Target, a copper-binding protein from Limnobacter: MKLTTLTKPLLVASFLGLSAIAHAADPNAEVVQGEVKNVLADQGKVTLKHGLIKSMKMPPMTMNYKVKDPAMLKGLQKGDHVEFQLDSDMVIEDIHKK

Starting nanobody: QVQLQESGGGLVQPGGSLRLSCAASGSISGILNMGWYRQPPGKQREWVATIPNDGTIYYADSVKGRFAISRDNAKNTVYLQMNDLKPEDTAVYYCNANTDNGPSWGQGTQVTVSS

Backbone model:
């Protein structure tokens, strides 16, 4: 009955990336330390030399990130020390100057 | 948008090798860095390696000396050469690209290391 029609499950798999919209703000989300190396606030982009990201076993390194809301980058500048949080897609959900 | 397609996963004996490929297409000029992540059975996704457009290549401690990330710019493809594979390397491996329009993830490729 359903087994052969079920093989169109690829429709089901299509939401792997889309399920990102189901992510709720996590009050226990890991807070990561970082230093701003560059900011393109109007583009919602920031380059961070970040500390350890324990949840992914990711050591300190310099990486480029997008933020969910470009307004979060307002007032940040090169050399600022920040704390930030990433969603499961590695987009910055929150970032603020220390 | 950037689309990522992984390939090269499979079943391999301990001590064996696999080479994963991640082909990027679409708006590839906006890619800032690419990397590999993996999700072992029942565990959170963890980072494996990062290759930025420029700068330092990074590896997770658990794979240093066994895995090598590289890029073929002509083909817009990033590779992960995995040598001396161990049962703990069993996972779904995901390619990731940070781009001007946010991150892009591949669908994943299964690597199983088992006798």
């Amino acid at each position: 009955m359903k087994l052969t029609t079920l093989t169109k499950p690829l429709l089901v798999a299509s939401f792997l990336g889309l399920s990102a919209i189901a992510h709720a703000a996590d009050p226990n989300a890991e807070v990561v330390q970082g230093e701003v190396k560059n900011v393109l606030a109007d583009q919602g982009k920031v380059t961070l030399k970040h500390g350890l990201i324990k949840s992914m076993k990711m050591p300190p390194m310099t990486m480029n990130y997008k933020v969910k809301d470009p307004a979060m980058l307002k007032g940040l500048q090169k050399g600022d020390h920040v704390e930030f949080q990433l969603d499961s897609d590695m987009v910055i959900e929150d970032i603020h100057k220390k | 948008q950037v689309q990522l397609q992984e390939s090269g996963g499979g079943l391999v004996q301990p001590g064996g090798s696999l080479r994963l490929s991640c082909a990027a297409s679409g708006s590839i000029s906006g890619i800032l860095n690419m990397g590999w992540y993996r999700q072992p059975p029942g565990k959170q996704r963890e980072w494996v390696a990062t290759i930025p457009n420029d700068g330092t290549i990074y590896y997770a401690d658990s794979v240093k000396g066994r895995f090598a990330i590289s890029r073929d710019n002509a083909k817009n493809t990033v590779y992960l050469q995995m040598n001396d594979l161990k049962p703990e390397d069993t996972a779904v491996y995901y390619c990731n690209a940070n781009t001007d329009n946010g991150p892009s993830w591949g669908q994943g490729t299964q690597v199983t290391v088992s006798s």

The site was a methionine-rich patch of the target (M56, M58, M61, M63, M90) bordered by polar residues, including K45, K57, N64, K66 and D89. The binder's framework residues Y37, W47 and W105 lay against the methionines, while CDR3 reached toward the polar edge. Residues are numbered sequentially along each chain. All structures and binding effects here are a prediction model's presumably reasonable guesses, and none was measured.

## Mutant 1: T50S and D100N

The binder's T50, in CDR2, grazed target M58. D100, in CDR3, formed a salt bridge with K45 and a backbone hydrogen bond to K66. Honestly, the T50S/D100N mutant looked like a step backward in the prediction. It had no reliable pose. Asparagine keeps aspartate's shape without its charge, so losing the salt bridge may have contributed.

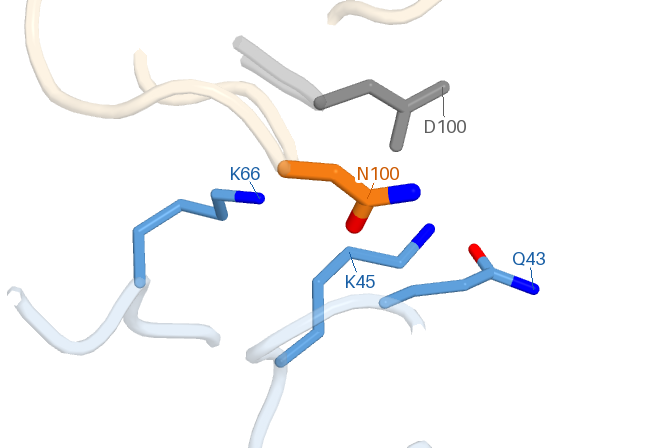
D100N near target Q43, K45 and K66, with the old side chain gray, the new one orange and target residues blue. Dashes in these pictures mark polar contacts in a single prediction; the discussion ignores those that don't recur across predictions.

## Mutant 2: N33G and G102A

N33, in CDR1, lightly touched target M63 and N64, and G102, in CDR3, brushed K66. Under N33G and G102A, predicted binding was worse. The model could not place this binder confidently. Such faint contacts explain little, though adding or removing a glycine can alter a loop's shape.

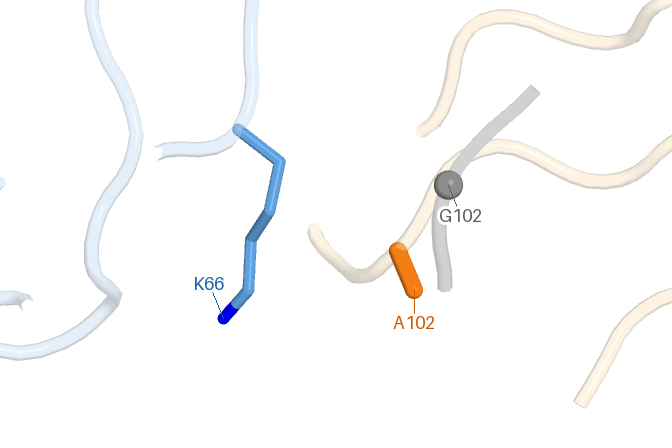
G102A beside target K66.

## Mutant 3: Y58S and G102D

Y58, in CDR2, rested against target M61, while G102 was only just in reach of K66. Binding-wise, the Y58S/G102D variant was predicted to be essentially unchanged, so the parent sequence was kept. The pose shifted, and D102 made a salt bridge with K45. S58 had no lasting contact, binder Y37 left M56, and W105 left D89. The new charge pair may have offset the lost packing.

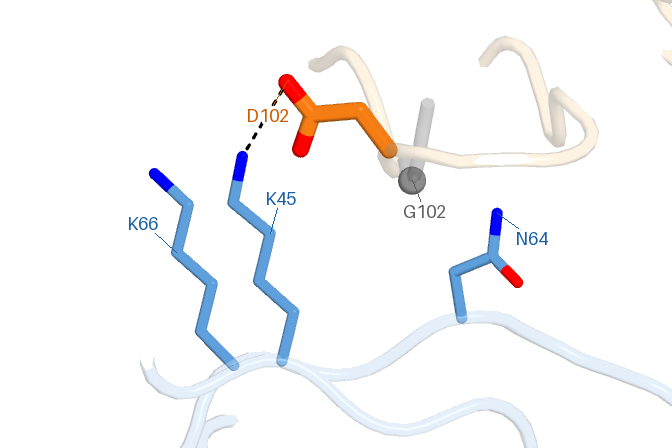
G102D with target K45, N64 and K66.

## Mutant 4: D100R and P103A

D100 paired with target K45, and P103, also in CDR3, sat against D89 and V91. When D100R and P103A were made, predicted binding went down, and no dependable pose emerged. Arginine would bring positive charge toward a lysine, while alanine would loosen the loop and offer less surface. Either could have hurt.

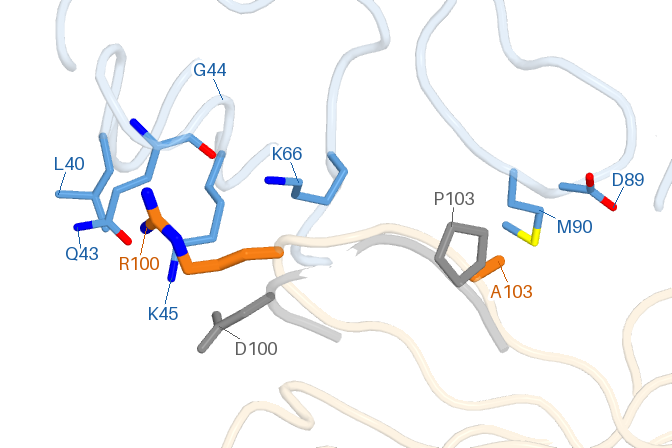
D100R and P103A near target K45, K66, D89 and M90.

## Mutant 5: D100S and G102N

D100 engaged target K45 and K66, and G102 skimmed K66. The binder bearing D100S and G102N was predicted to stick less well than the parent sequence. Its placement was uncertain. Both new side chains can hydrogen-bond, but neither supplies the negative charge that presumably suited these lysines.

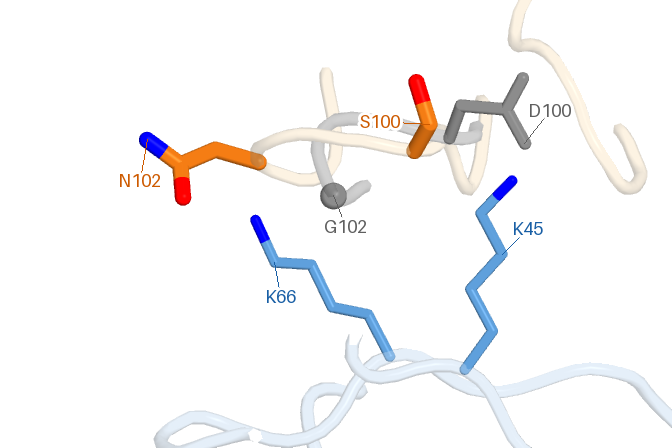
D100S and G102N beside target K45 and K66.

## Mutant 6: Y58M and N98F

Y58 leaned on target M61, and N98, in CDR3, hydrogen-bonded to the backbone of N64. The computed effect of Y58M with N98F was strongly unfavorable, with no trustworthy pose. A phenyl ring might seem suited to a methionine patch, but it cannot replace asparagine's hydrogen bond. The cost of losing the tyrosine could not be separated out.

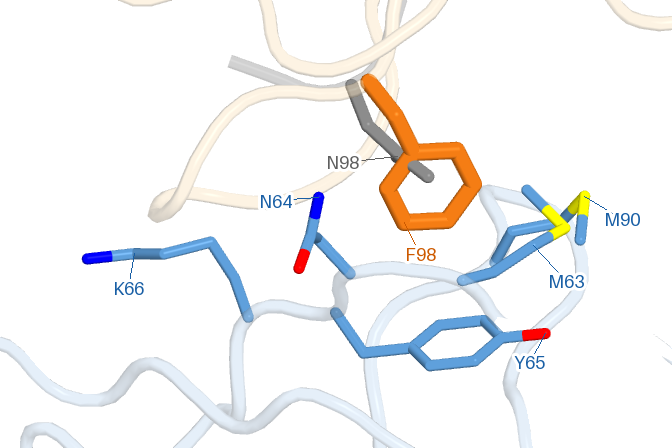
N98F among target M63, N64, Y65, K66 and M90.

## Mutant 7: N33L and T50L

N33 lay at the fringe of target M63 and N64, and T50 at the fringe of M58. Honestly, the N33L/T50L mutant looked like a wash in the model, and the parent sequence stayed.

L50 settled against M61, while L33 only brushed M61, T62 and M63. Binder Y37 gained contact with M58, W47 with K57, and P103 with M90. However, Y37 lost M56, W47 lost its backbone hydrogen bond to M56, and E46 lost its salt bridge with K57. The gains and losses apparently canceled.

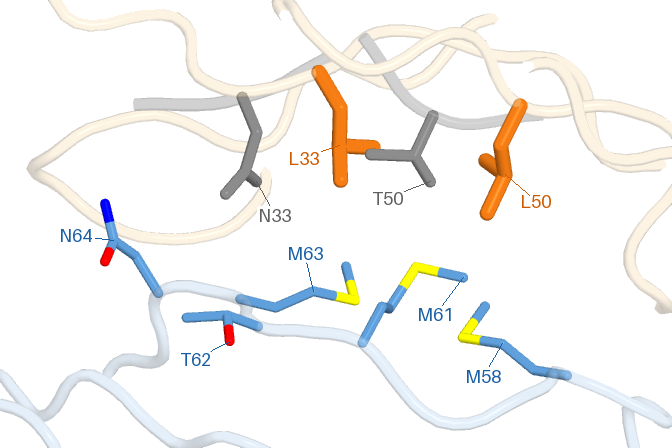
T50L and N33L along target M58 and M61 to N64.

## Mutant 8: Y58L and N98V

Y58 covered target M61, and N98 held the backbone of N64. Under Y58L and N98V, modelled binding was far worse, and the pose was unresolved. Valine is much smaller than the phenylalanine tried earlier, hinting that lost polarity mattered more than size at position 98, although Y58 was replaced both times.

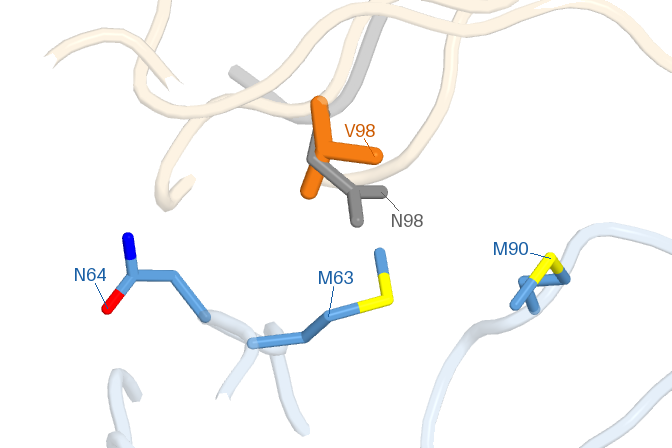
N98V near target M63, N64 and M90.

## Mutant 9: L32I and P103K

L32, in CDR1, rested on target N64, and P103 met D89 and V91. Binding-wise, the L32I/P103K variant was predicted to be impaired. Lysine could in principle pair with D89, but no convincing pose supported that. Isoleucine's branching near the backbone, or the loss of proline's rigidity, may have disturbed the fit.

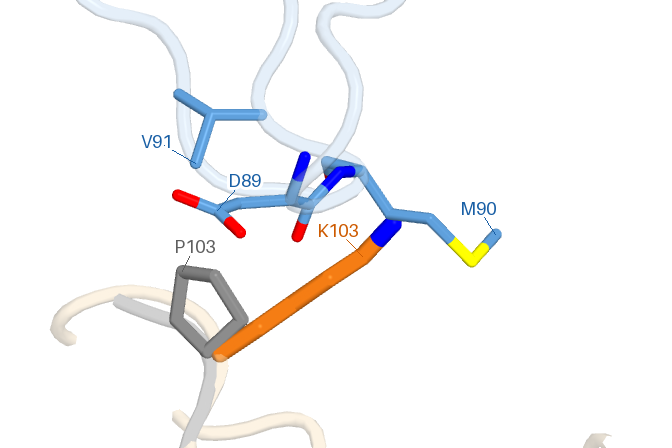
P103K beside target D89, M90 and V91.

## Mutant 10: D100Y and P103Y

D100 was salt-bridged to target K45, and P103 nestled by D89 and V91. With D100Y and P103Y in this binder, expected binding fell. The model found no clear arrangement. The large rings may have crowded CDR3, and the charge facing K45 was again gone.

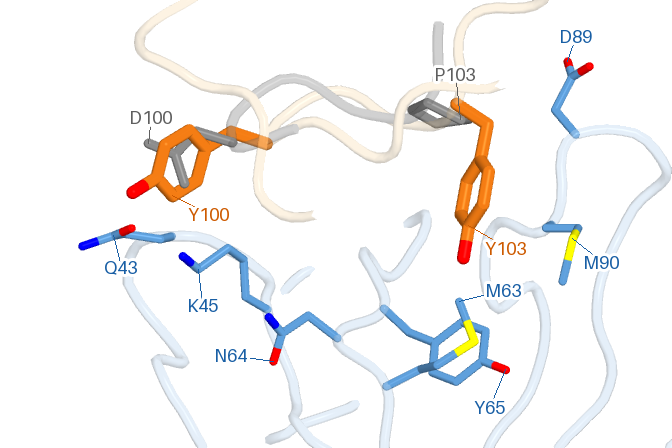
P103Y and D100Y near target K45, N64, Y65, D89 and M90.

## Mutant 11: L32Y and T99R

L32 contacted target N64, and T99, in CDR3, glanced off K66. The binder bearing L32Y and T99R was predicted to hold the target more weakly than the parent sequence. It lacked a settled pose. Tyrosine may have been too bulky beside N64, or arginine may have been repelled by the nearby lysines.

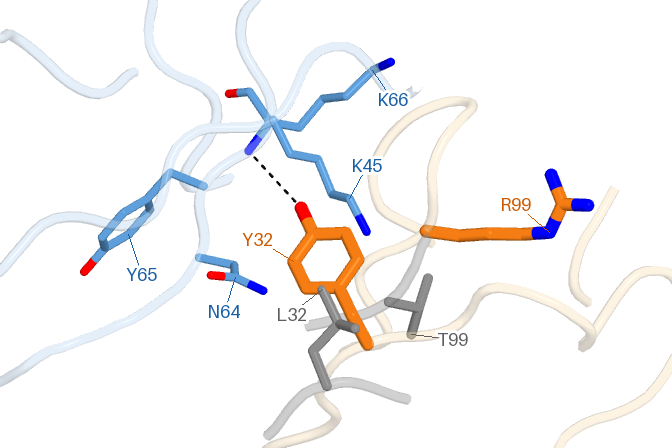
L32Y and T99R with target K45, N64, Y65 and K66.

## Mutant 12: Y58E and P103D

Y58 lay over target M61, and P103 adjoined D89 and V91. The pairing of Y58E and P103D was computed to be unfavorable, and its pose was doubtful. In the parent's arrangement, one new acid would face a hydrophobic methionine and the other an aspartate, both plausible mismatches.

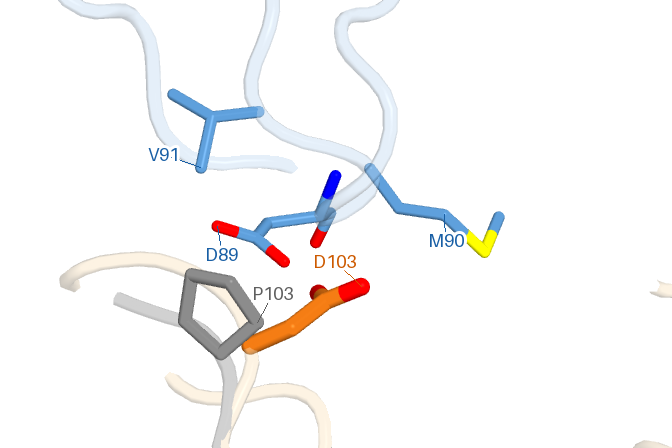
P103D next to target D89, M90 and V91.

## Mutant 13: L32N and N53S

L32 pressed against target N64, whereas N53, in CDR2, had no consistent target contact. Honestly, the L32N/N53S mutant looked like a large improvement in the prediction. It became the parent sequence.

N32 only grazed N64, and S53 still made no stable contact. The gains appeared elsewhere, with binder T50 now against M61 and P103 against M90. The changes may have let the binder seat better on the methionines, but their own contacts did not explain the result, and neither was tested alone.

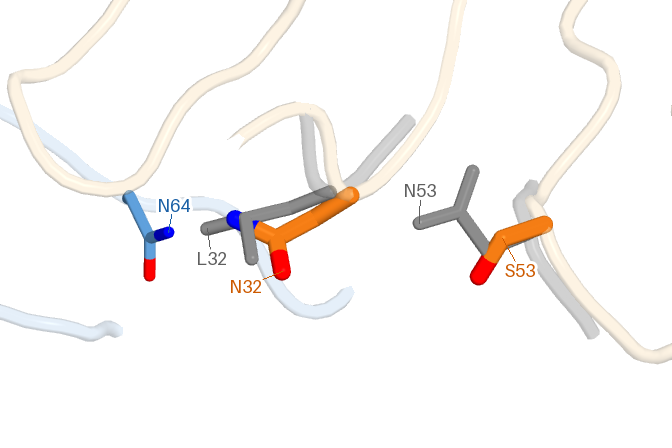
L32N and N53S, with target N64.

## Mutant 14: Y58L and G102S

In the new parent sequence, Y58 still met target M61, and G102 skirted N64, Y65 and K66. Under Y58L and G102S, predicted binding was far worse, with no credible pose. Leucine may have covered M61 poorly, or serine may have strained the loop. Since mutant 3 tolerated changes at both positions, neither original residue could be called indispensable.

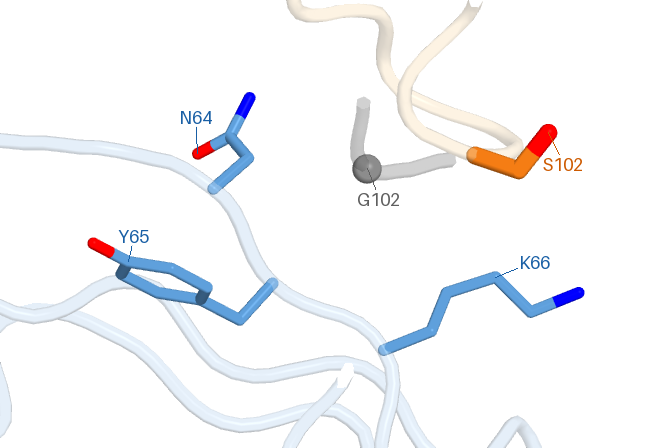
G102S alongside target N64, Y65 and K66.

## Mutant 15: T50D and D100R

T50 now sat against target M61, while D100 had only slight contact with K45 and N64. Binding-wise, the T50D/D100R variant was predicted to be badly impaired.

It adopted a different pose, in which D50 formed a salt bridge with K45 and a hydrogen bond to N64, and R100 paired with D89. The new charges found partners, but probably at the expense of the original fit. Attractive individual contacts need not add up to a better interface.

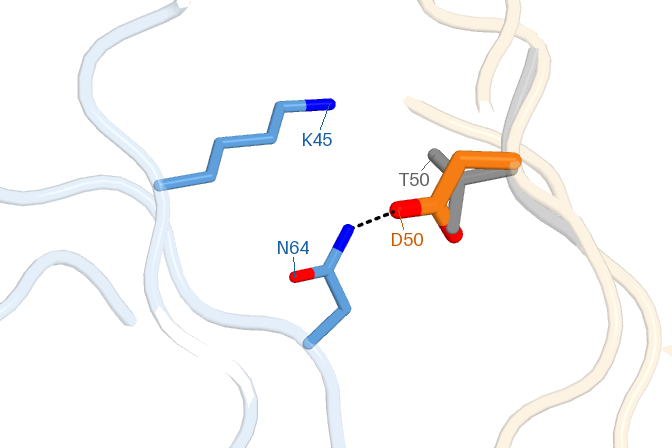
T50D with target K45 and N64.

## Mutant 16: D100N and G102Y

D100 hovered by target K45 and N64, and G102 by N64, Y65 and K66. Once D100N and G102Y were made, computed binding dropped sharply, and the binder could not be placed with confidence. Tyrosine may not have fitted where glycine sat, and D100's charge may have mattered even without a steady salt bridge.

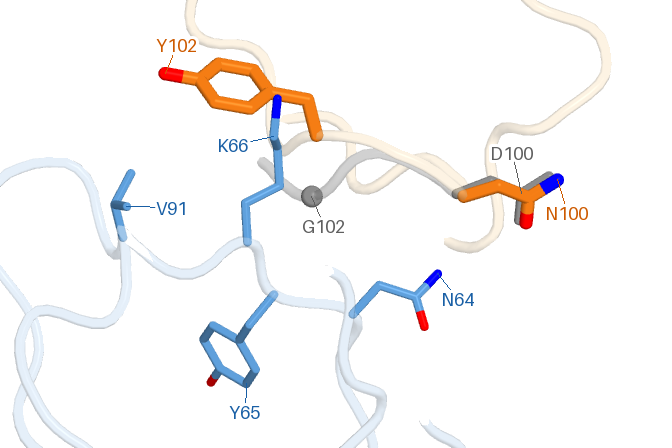
G102Y and D100N near target N64, Y65, K66 and V91.

## Mutant 17: N32Y and N98I

N32 lightly touched target N64. N98 lay against M63 and N64 and hydrogen-bonded to the N64 backbone. The binder bearing N32Y and N98I was predicted to stick far less well than the parent sequence. No firm pose appeared. This fitted the earlier hints that position 98 needed its polar group and that position 32 had little room for a ring.

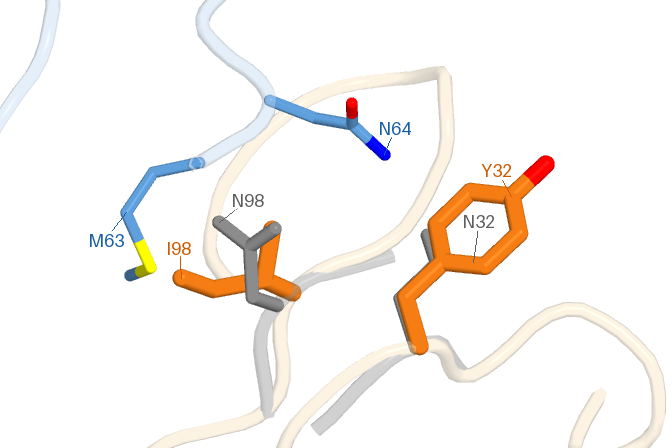
N98I and N32Y beside target M63 and N64.

## Mutant 18: N32E and P103Q

N32 made marginal contact with target N64, and P103 rested on M90. The predicted effect of N32E with P103Q was favorable, and this mutant became the parent sequence.

E32 hydrogen-bonded to N64, while Q103 bonded to the N64 backbone and kept the contact with M90. Binder E46 lost its salt bridge with K57. The longer polar side chains probably helped by reaching N64, though their contributions could not be separated. Glutamine offered a neutral, flexible amide that the earlier replacements for P103 lacked.

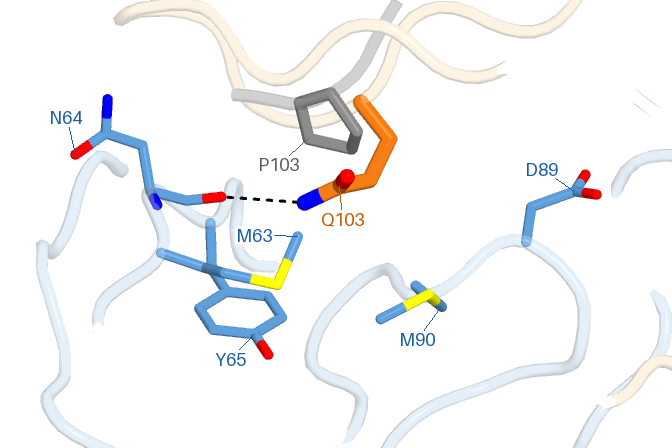
P103Q among target M63, N64, Y65, D89 and M90.

## What this target wants from a binder

Mutant 18 was the best design overall, differing from the start by L32E, N53S and P103Q. Its predicted binding was far better than the starting nanobody's, and its interface was modelled with confidence.

Final sequence: QVQLQESGGGLVQPGGSLRLSCAASGSISGIENMGWYRQPPGKQREWVATIPSDGTIYYADSVKGRFAISRDNAKNTVYLQMNDLKPEDTAVYYCNANTDNGQSWGQGTQVTVSS

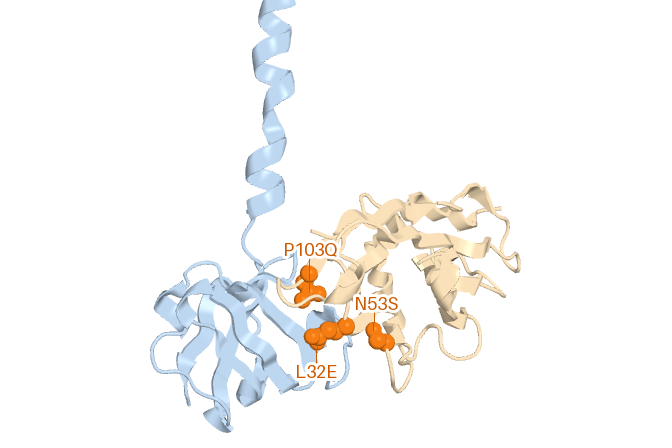
The whole final complex, with the target pale blue, the binder pale orange and side chains that differ from the start as orange spheres.

The predictions favored aromatic cover for the target's methionines: binder Y37 on M56 and M90, W47 on M58, P59 and M61, Y58 on M61, and W105 on M90. T50 also met M61, where an uncharged side chain seemed preferable, and W47 made a backbone hydrogen bond with M56. The framework supplied much of this surface, though its residues were never varied.

Around that core, the predictions favored polar partners, above all for target N64, which hydrogen-bonded with binder E32, N98, Q103 and the backbone of T99. At the rim, binder N101 bonded to K45, Q44 to S55 and W105 to the backbone of D89, while R45 formed a salt bridge with D89.

The predictions argued against hydrophobic replacements for N98, tyrosine at 32 or 102, charge at 50 or 103, and giving up D100. Because every mutant carried two changes, these remain inferences about single positions. Overall, the model favored keeping the methionines covered while reaching N64 with polar side chains of suitable length.